The starting design is an antibody Fv set against a largely helical face of an anti-sigma factor antagonist from Chloroflexota.

Target: MALTTRTVGNVTVLELTGRFDAHMAPALLEWYGKLRTAQVVVNLAGVNFIDSSALAALTGGMKRCRQQKGDLKLCALQQPVQVIFELTRMNRAFEIFPSETEAIASFTH

Starting design: VH: EVQLQQPGPVLVKPGPSVKISCKASGFTYLFIVIHWVKQSHGKSLEWIGLVLFEFGKAYYNQQFKGKATLTVDTSSSTAYMDLNSLTSEDSAVYYCTRLGGFDEDQYVWGTGTTVTVSS VL: QIVLTQSPALMAASPGEKVTITCSVSSSISDDDLHWYQQKSETSPKPWIYGTSNLASGVPVRFSGSGSGTSYSLTISSMEAEDAATYYCQQSDSLPYTFGGGTKLEIK

Here is the predicted structure of the unmutated complex.
């Protein structure tokens, strides 16, 4: 799994590519240590697999961002990943957008 | 300013354990991640592992599993490393540090703790 | 795990000489993930160059970094006595994080 970081205004965007499983969850947790702001978008367009360790890591990030008056929002889920979110009800826990542009725009009201 | 404060040198006997503290201050980051690194005399640096304060989760270099235990006390913003079953090979300088980030100020090193295991 | 091989292990340079230190990486990494540290006797390593080419604060402009993939370098355009130190490369591309063996740079 590869991690790519971008900044768009006050929003930090994480782009993930590959399998997001227990081997790669520590990399996400280490990446969280780099965050200065609580406005985060995780782009899952390149992610073809996700497991329970990955979901826990995303959930932990989301909860911390919300504690700090922000959010961790998701975008561009592939169908296999979308099915996992629906089965686990995680699609109700996260704000999920079809595109990165929409996810970023959701922080401006 | 981010700072990592470590105790001064310690002299210990072989066999028991030693616990080294790393007090983090000045952090404005969303999460606090602390790495630990060993530097043996005249040798390169070895990554021991990391701990994430908010999750209390530690990840280890395979070479240090069973030797080092990484913990945190979130109320005092302090990370700890326990080294067990001390031998002379554990004599080294141990650093707590940040290793990676978007900006320069995310590369902060503690002053180091020299552990000397006397025979 | 990713192995970093520094070359040379030991070198000396006269004042004014150009110095190049290399770091060879066993598999390709992002250039955002290759870092350099300067260490003088009995002190903590100092961040020197991060993300291949970004100089840390206080680092003289005579220092530069370059590279990509598996080959990276630190260059001093004109050696000064204060540059005598040990330099380490480090990768943050994947766990476990690893360091090069160091290059001890001496002044002639």
């Amino acid at each position: 799994m590869a991690l790519t970081t971008r900044t768009v205004g006050n929003v930090t965007v994480l782009e993930l590519t590959g399998r997001f499983d227990a081997h790669m969850a520590p990399a996400l947790l280490e990446w969280y240590g780099k965050l200065r702001t609580a406005q985060v978008v995780v782009n899952l367009a390149g992610v073809n697999f996700i497991d329970s360790s990955a979901l826990a890591a995303l959930t932990g990030g989301m909860k911390r961002c919300r504690q700090q008056k922000g959010d961790l929002k998701l975008c561009a889920l592939q169908q296999p990943v979308q099915v996992i979110f629906e089965l686990t009800r995680m699609n109700r826990a996260f704000e999920i957008f079809p595109s990165e542009t929409e996810a970023i725009a959701s922080f401006t009201h | 300013e981010v700072q990592l404060q470590q105790p001064g040198p310690v002299l210990v006997k072989p066999g028991p354990s030693v616990k080294i503290s790393c007090k983090a201050s000045g952090f404005t980051y969303l999460f606090i991640v602390i790495h630990w690194v060993k530097q043996s005399h005249g040798k390169s640096l070895e990554w021991i592992g990391l701990v994430l304060f908010e999750f209390g989760k530690a990840y280890y270099n395979q070479q240090f599993k069973g030797k080092a235990t990484l913990t945190v006390d979130t109320s005092s913003s302090t990370a700890y490393m326990d080294l067990n079953s001390l031998t002379s090979e554990d004599s080294a300088v141990y650093y707590c540090t940040r290793l990676g980030g978007f900006d320069e100020d995310q590369y902060v090193w503690g002053t180091g703790t020299t552990v000397t295991v006397s025979s | 795990q990713i192995v970093l091989t520094q070359s040379p292990a030991l070198m000396a340079a006269s004042p004014g000489e150009k110095v190049t230190i290399t770091c060879s990486v066993s598999s390709s990494i992002s250039d955002d993930d290759l870092h350099w540290y300067q260490q003088k006797s009995e002190t903590s390593p100092k961040p020197w160059i991060y993300g291949t080419s970004n100089l840390a604060s206080g680092v003289p402009v005579r220092f530069s970094g370059s590279g990509s993939g598996t080959s990276y370098s630190l260059t001093i355009s004109s050696m000064e006595a204060e540059d005598a130190a040990t330099y380490y490369c480090q990768q943050s591309d994947s766990l476990p994080y690893t360091f090069g063996g160091g290059t001890k740079l001496e002044i002639k």

Binder residues carry HC (heavy chain) or LC (light chain), numbered sequentially along each; all others are the target's. The HC loops cover the stretch from Pro26 to Ala38 and the helix bearing Arg64, while CDR-L3 reaches Pro26 and Glu30. Every structure and binding effect here is computed, not measured. Each mutant is compared with the template, the best design so far.

Up, down, or flat: binding after HC L30I + LC L95R?

Prediction: Down. HC Leu30 in CDR-H1 lies among Leu35, Ala38, Arg64, Cys65 and Gln68, and LC Leu95 touches Pro26. The mutant has no reliable pose, so contacts cannot show whether the shifted branch or the added charge is responsible.

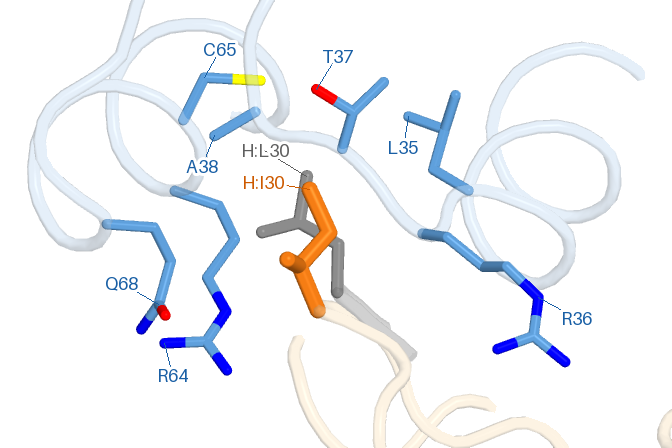
HC L30I near Leu35, Ala38 and Arg64, with the old side chain gray, the new one orange and target residues blue. These views use one predicted model apiece and draw its polar contacts as dashes; the description keeps to bonds found in a majority of the models.

Any binding penalty from HC L30W + HC Y59L?

Prediction: Yes, a large one. The placement becomes uncertain. Tryptophan may crowd the niche beside Leu35, while leucine removes the CDR-H2 ring that covers Pro26 and Leu29.

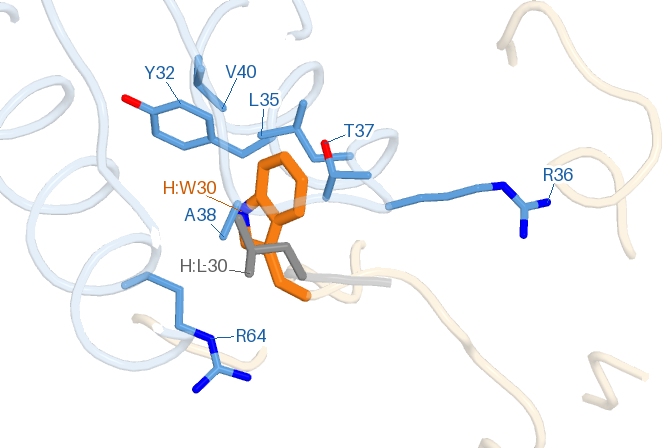
HC L30W laid onto the template's pose, near Tyr32, Leu35 and Arg64.

Could you tell me whether HC D105F + LC Y97L improves affinity?

Prediction: No, affinity drops sharply. HC Asp105 forms a salt bridge with Arg36, and LC Tyr97 hydrogen-bonds to Glu30. Neither hydrophobic replacement can do that work, which may be why no dependable pose emerges.

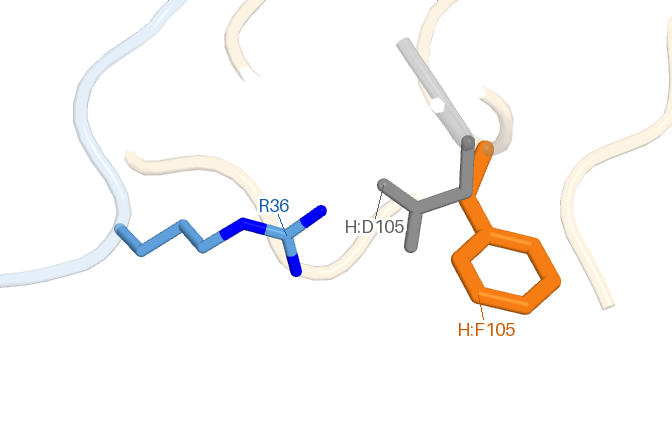
HC D105F beside Arg36.

Up, down, or flat: binding after HC Y29P + HC F31Y?

Prediction: Far down. HC Tyr29 hydrogen-bonds to Arg36, and HC Phe31 nestles among Tyr32, Leu35, Gly61 and Arg64. The mutant's pose is unresolved. Proline forfeits that bond and may distort the loop, while tyrosine brings a hydroxyl into mostly nonpolar surroundings.

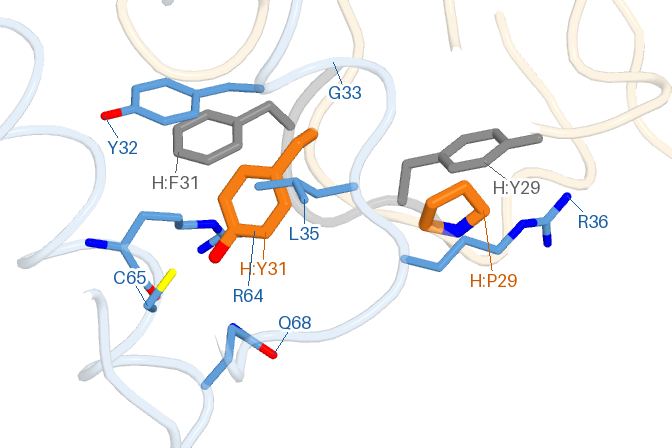
HC Y29P + HC F31Y laid onto the template's pose, near Tyr32, Leu35 and Arg36.

Any binding penalty from HC L52N + HC Y59F?

Prediction: None; it's a large bonus. In CDR-H2, HC Asn52 keeps leucine's contact with Leu29 and adds a hydrogen bond to its backbone. HC Phe59 still covers Pro26 and Leu29 without the hydroxyl. Nearby, HC Phe55 reaches Ala57, and HC Arg98 trades its bond to the Gly33 backbone for a salt bridge with Glu30. The bond to Leu29 plausibly helps, though neither substitution is isolated. This mutant becomes the template.

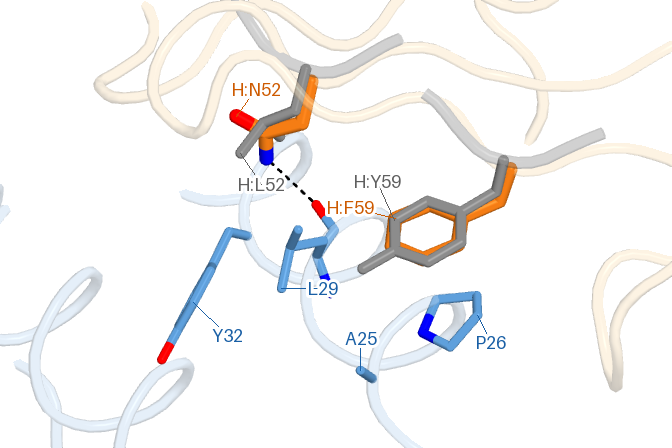
HC L52N + HC Y59F near Pro26, Leu29 and Tyr32.

Would you tell me whether HC F102K + HC D103S improves affinity?

Prediction: No, affinity falls steeply. In CDR-H3, HC Phe102 rests against Thr5 and Lys34, and HC Asp103 pairs with Arg36. With no trustworthy pose, we can only infer that lysine is unwelcome beside Lys34 or that the salt bridge is missed.

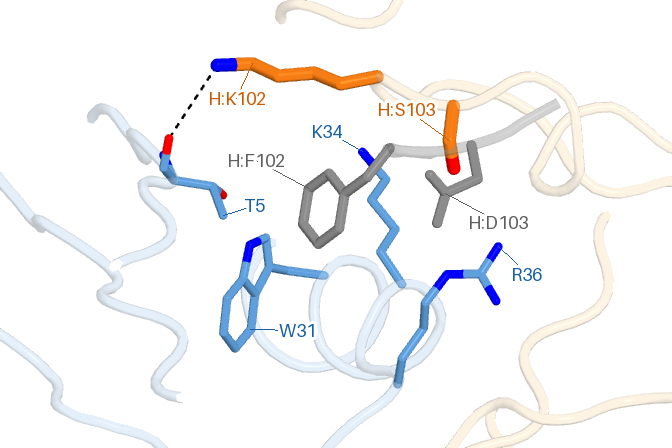
HC F102K + HC D103S near Thr5, Lys34 and Arg36.

Up, down, or flat: binding after HC N52S + HC F102P?

Prediction: Down. The shorter serine only grazes Leu29 and loses the backbone bond, while proline gives up the contacts with Thr5 and Lys34. HC Val33, HC His35 and HC Leu50 also let go of Glu30. A new bond from HC Thr28 to Arg36 apparently cannot compensate.

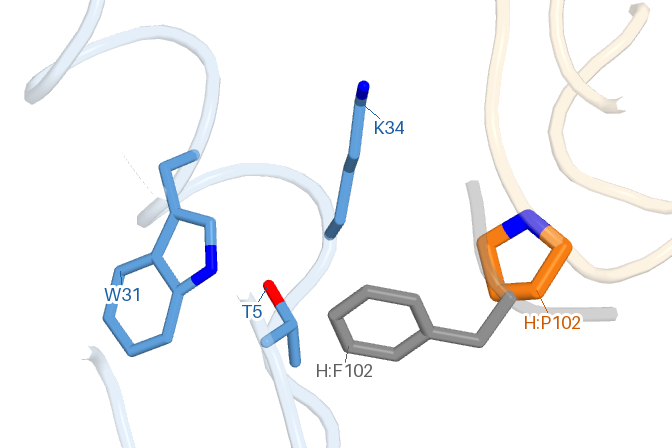
HC F102P near Thr5, Trp31 and Lys34.

Any binding penalty from HC L30Q + LC L95F?

Prediction: Yes, a heavy one. The mutant cannot be placed with confidence. Glutamine puts a polar amide where leucine meets Thr37, Ala38 and Cys65, and phenylalanine may be too bulky against Pro26.

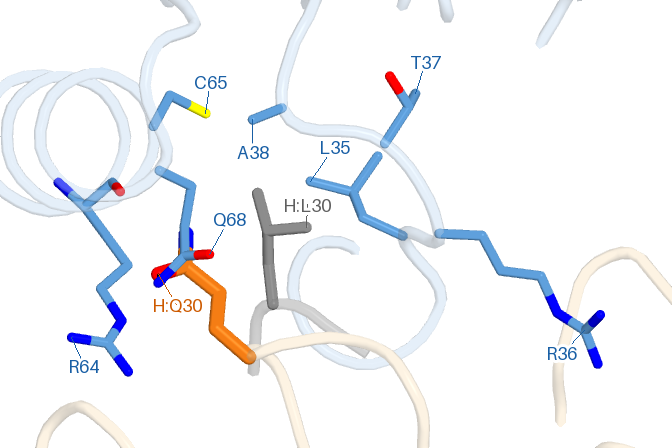
HC L30Q near Thr37, Ala38 and Cys65.

I'd be obliged to know whether HC L30I alone improves affinity.

Prediction: Yes, affinity improves. Isoleucine keeps the hydrogen bonds to Leu35 and Arg64 and trades contact with Cys65 for Leu35 and Arg36, while HC Phe31 gains Gly61. Branching nearer the backbone seems to suit this loop. That casts suspicion on LC L95R in the earlier pairing, although the template then was different. HC Ile30 is carried forward.

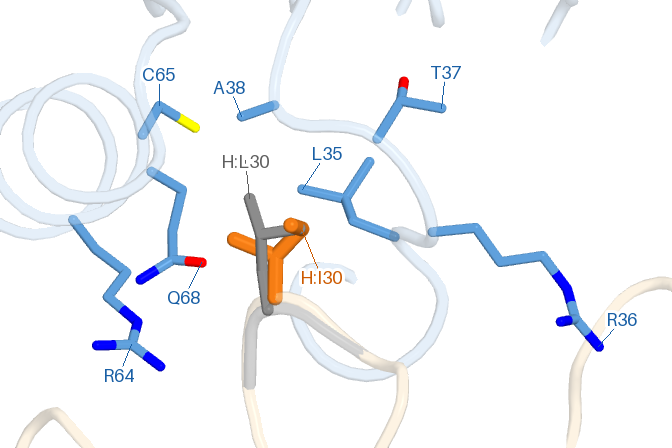
HC L30I among Leu35, Arg36, Ala38 and Gln68.

Up, down, or flat: binding after HC K57H + HC F59R?

Prediction: Far down. HC Lys57 leans on Leu29, and HC Phe59 on both Leu29 and Pro26. No firm pose results, but a charged arginine seems a poor cover for this hydrophobic patch, and histidine may lack lysine's reach.

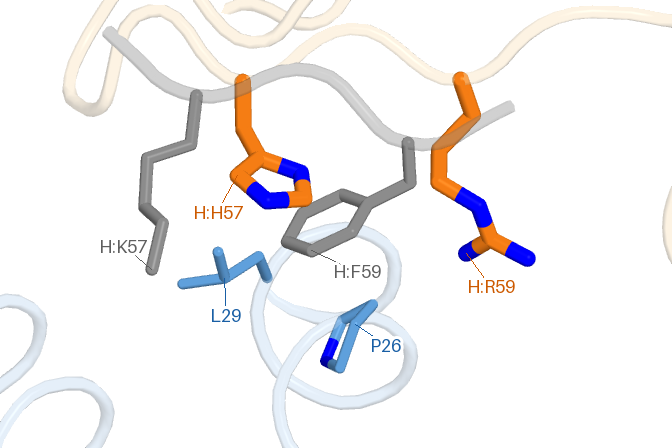
HC K57H + HC F59R near Pro26 and Leu29.

Any binding penalty from HC F31Y + LC L95F?

Prediction: Yes, a severe one. Both substitutions enlarge nonpolar side chains, one beside Leu35 and Gly61, the other beside Pro26. The pose is doubtful, and either could be causing crowding.

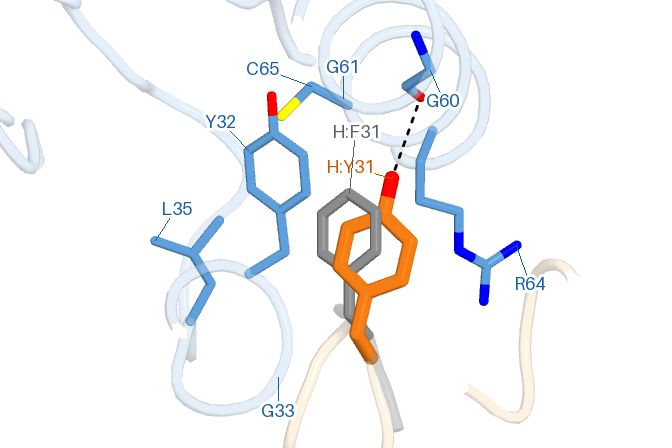
HC F31Y near Tyr32, Leu35 and Gly61.

Could you say whether HC Y29F + HC F31Y improves affinity?

Prediction: No, affinity drops greatly. In effect, a hydroxyl leaves the ring that hydrogen-bonds to Arg36 and joins the ring beside Gly61, and the pose is again unreliable. Every mutant carrying HC F31Y has fared badly, suggesting little room for that hydroxyl, but none tests it alone.

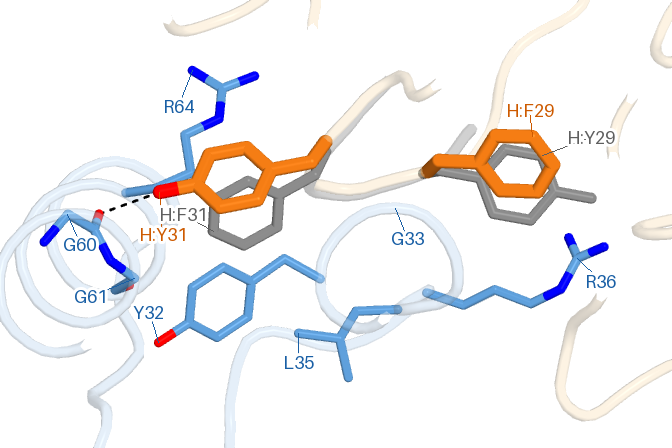
HC Y29F + HC F31Y near Leu35, Arg36 and Gly61.

Up, down, or flat: binding after HC I30N + HC F59W?

Prediction: Far down. No convincing arrangement is found. Asparagine, like glutamine before it, may be too polar for the niche by Leu35 and Ala38, and tryptophan may be oversized for Pro26 and Leu29.

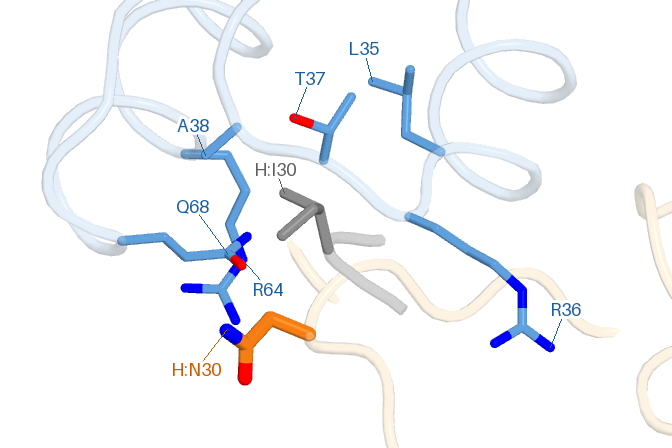
HC I30N near Leu35, Ala38 and Gln68.

Any binding penalty from HC I32R + HC G56N?

Prediction: None; it's a bonus. Neither position, in CDR-H1 and CDR-H2 respectively, touches the target consistently before or after, so contacts do not explain the gain. An effect on loop shape is possible. Both substitutions join the template.

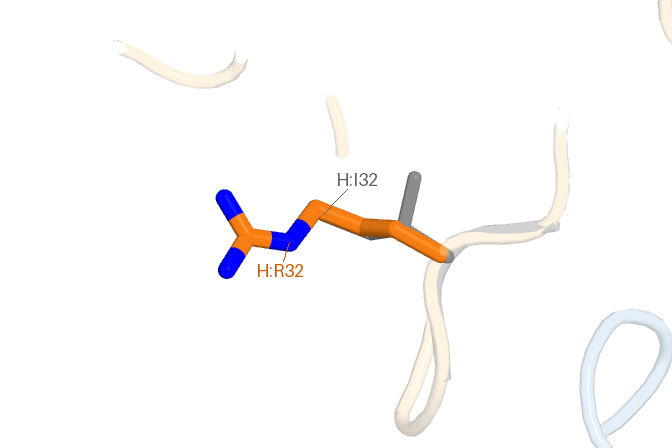
HC I32R, with no target residue close enough to be drawn.

Would you tell me whether HC N52D improves affinity?

Prediction: No, affinity falls sharply. Aspartate still touches Leu29 but loses the hydrogen bond to its backbone. Asparagine's amide can donate to a backbone carbonyl, whereas a carboxylate cannot and is costly to bury. That would explain why uncharged leucine is tolerable here in the starting design, and why the gain comes with a donor longer than serine.

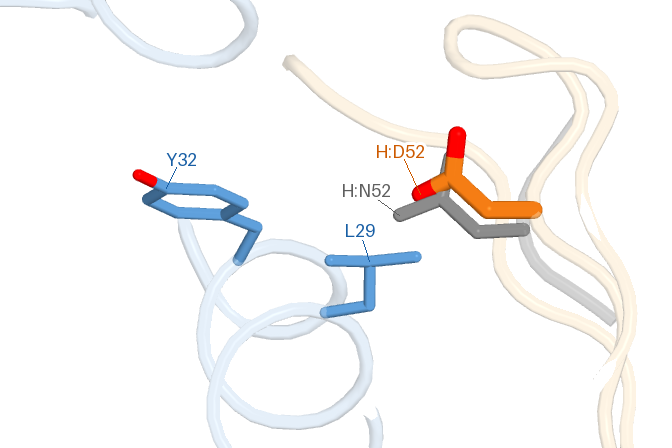
HC N52D near Leu29 and Tyr32.

Up, down, or flat: binding after HC D103S + LC Y97H?

Prediction: Flat. Serine replaces the salt bridge to Arg36 with a hydrogen bond, and histidine keeps tyrosine's bond and contact with Glu30, although HC His35 loses its own bond there. Polar stand-ins seem acceptable, which points to HC F102K as the likelier cause of the earlier drop with HC D103S. The template is unchanged.

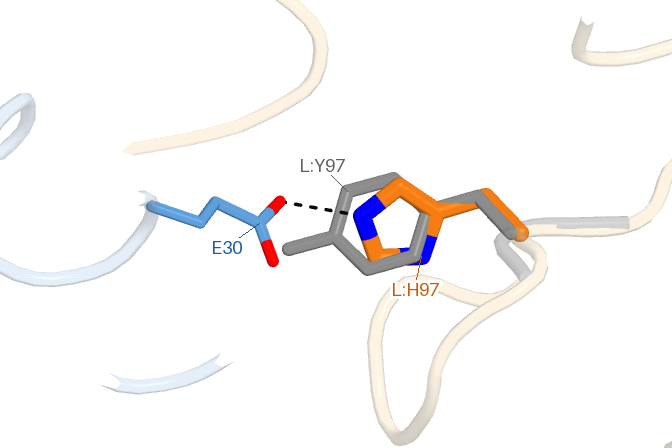
LC Y97H beside Glu30.

Any binding penalty from HC Y29M + HC G100E?

Prediction: Yes, a large one. Methionine leaves Arg36 for Leu35, though HC Thr28 picks up a bond to Arg36. Where glycine merely brushed Lys34, glutamate presses against both Lys34 and the like-charged Glu30, and HC His35 loses its hold on Glu30. Repulsion probably contributes, but the effects are not separated.

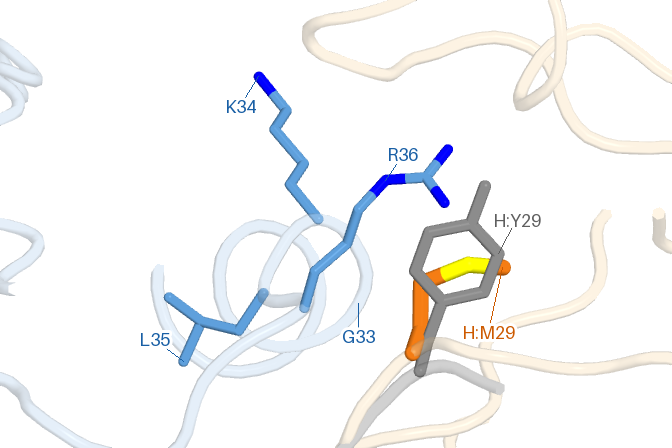
HC Y29M near Leu35 and Arg36.

I'd be obliged to know whether HC F55A + LC L95I improves affinity.

Prediction: No, affinity drops steeply. The HC Phe55 ring spans Leu29, Tyr32, Ala57 and Gly60, whereas alanine scarcely reaches Leu29. Isoleucine preserves the contact with Pro26, so the missing ring is the more probable cause.

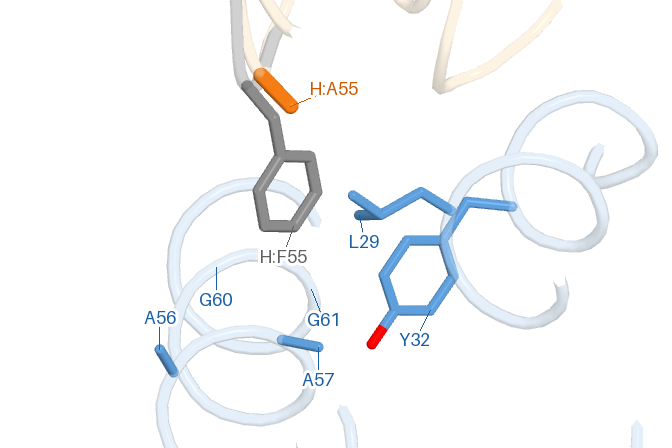
HC F55A near Leu29, Tyr32, Ala57 and Gly60.

The best design overall carries HC L30I + HC I32R + HC L52N + HC G56N + HC Y59F. It has a confidently modelled interface and is predicted to bind far better than the start.

Its sequence: VH: EVQLQQPGPVLVKPGPSVKISCKASGFTYIFRVIHWVKQSHGKSLEWIGLVNFEFNKAFYNQQFKGKATLTVDTSSSTAYMDLNSLTSEDSAVYYCTRLGGFDEDQYVWGTGTTVTVSS VL: QIVLTQSPALMAASPGEKVTITCSVSSSISDDDLHWYQQKSETSPKPWIYGTSNLASGVPVRFSGSGSGTSYSLTISSMEAEDAATYYCQQSDSLPYTFGGGTKLEIK

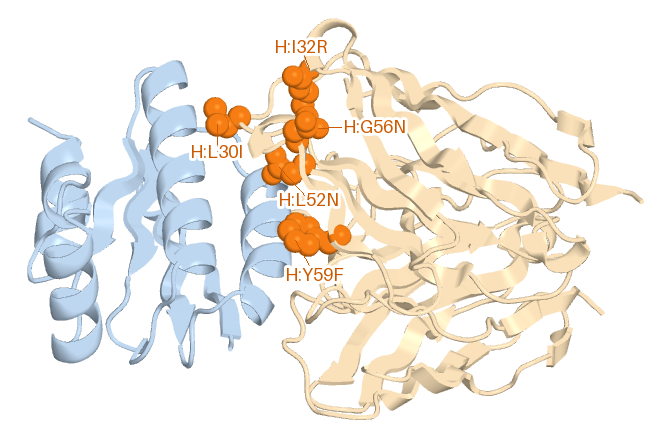
The final complex, with the target pale blue, the binder pale orange and side chains that differ from the start as orange spheres.

The predictions favor hydrophobic cover for the target's helical face: isoleucine at HC 30, phenylalanine at HC 31, HC 55, HC 59 and HC 102, and an aliphatic residue at LC 95. They also favor well-placed polar partners: asparagine at HC 52 for the Leu29 backbone, tyrosine or histidine at LC 97 for Glu30, and HC Tyr29, HC Asp105 and a polar HC 103 for Arg36. HC Arg32 and HC Asn56 help as a pair, for reasons unknown.

The clearest thing to avoid is aspartate at HC 52. On evidence from paired substitutions, the predictions also disfavor an acid near Glu30, a positive charge facing Pro26 or Lys34, a bulky or polar HC 30, a hydroxyl at HC 31, and loss of the ring at HC 55.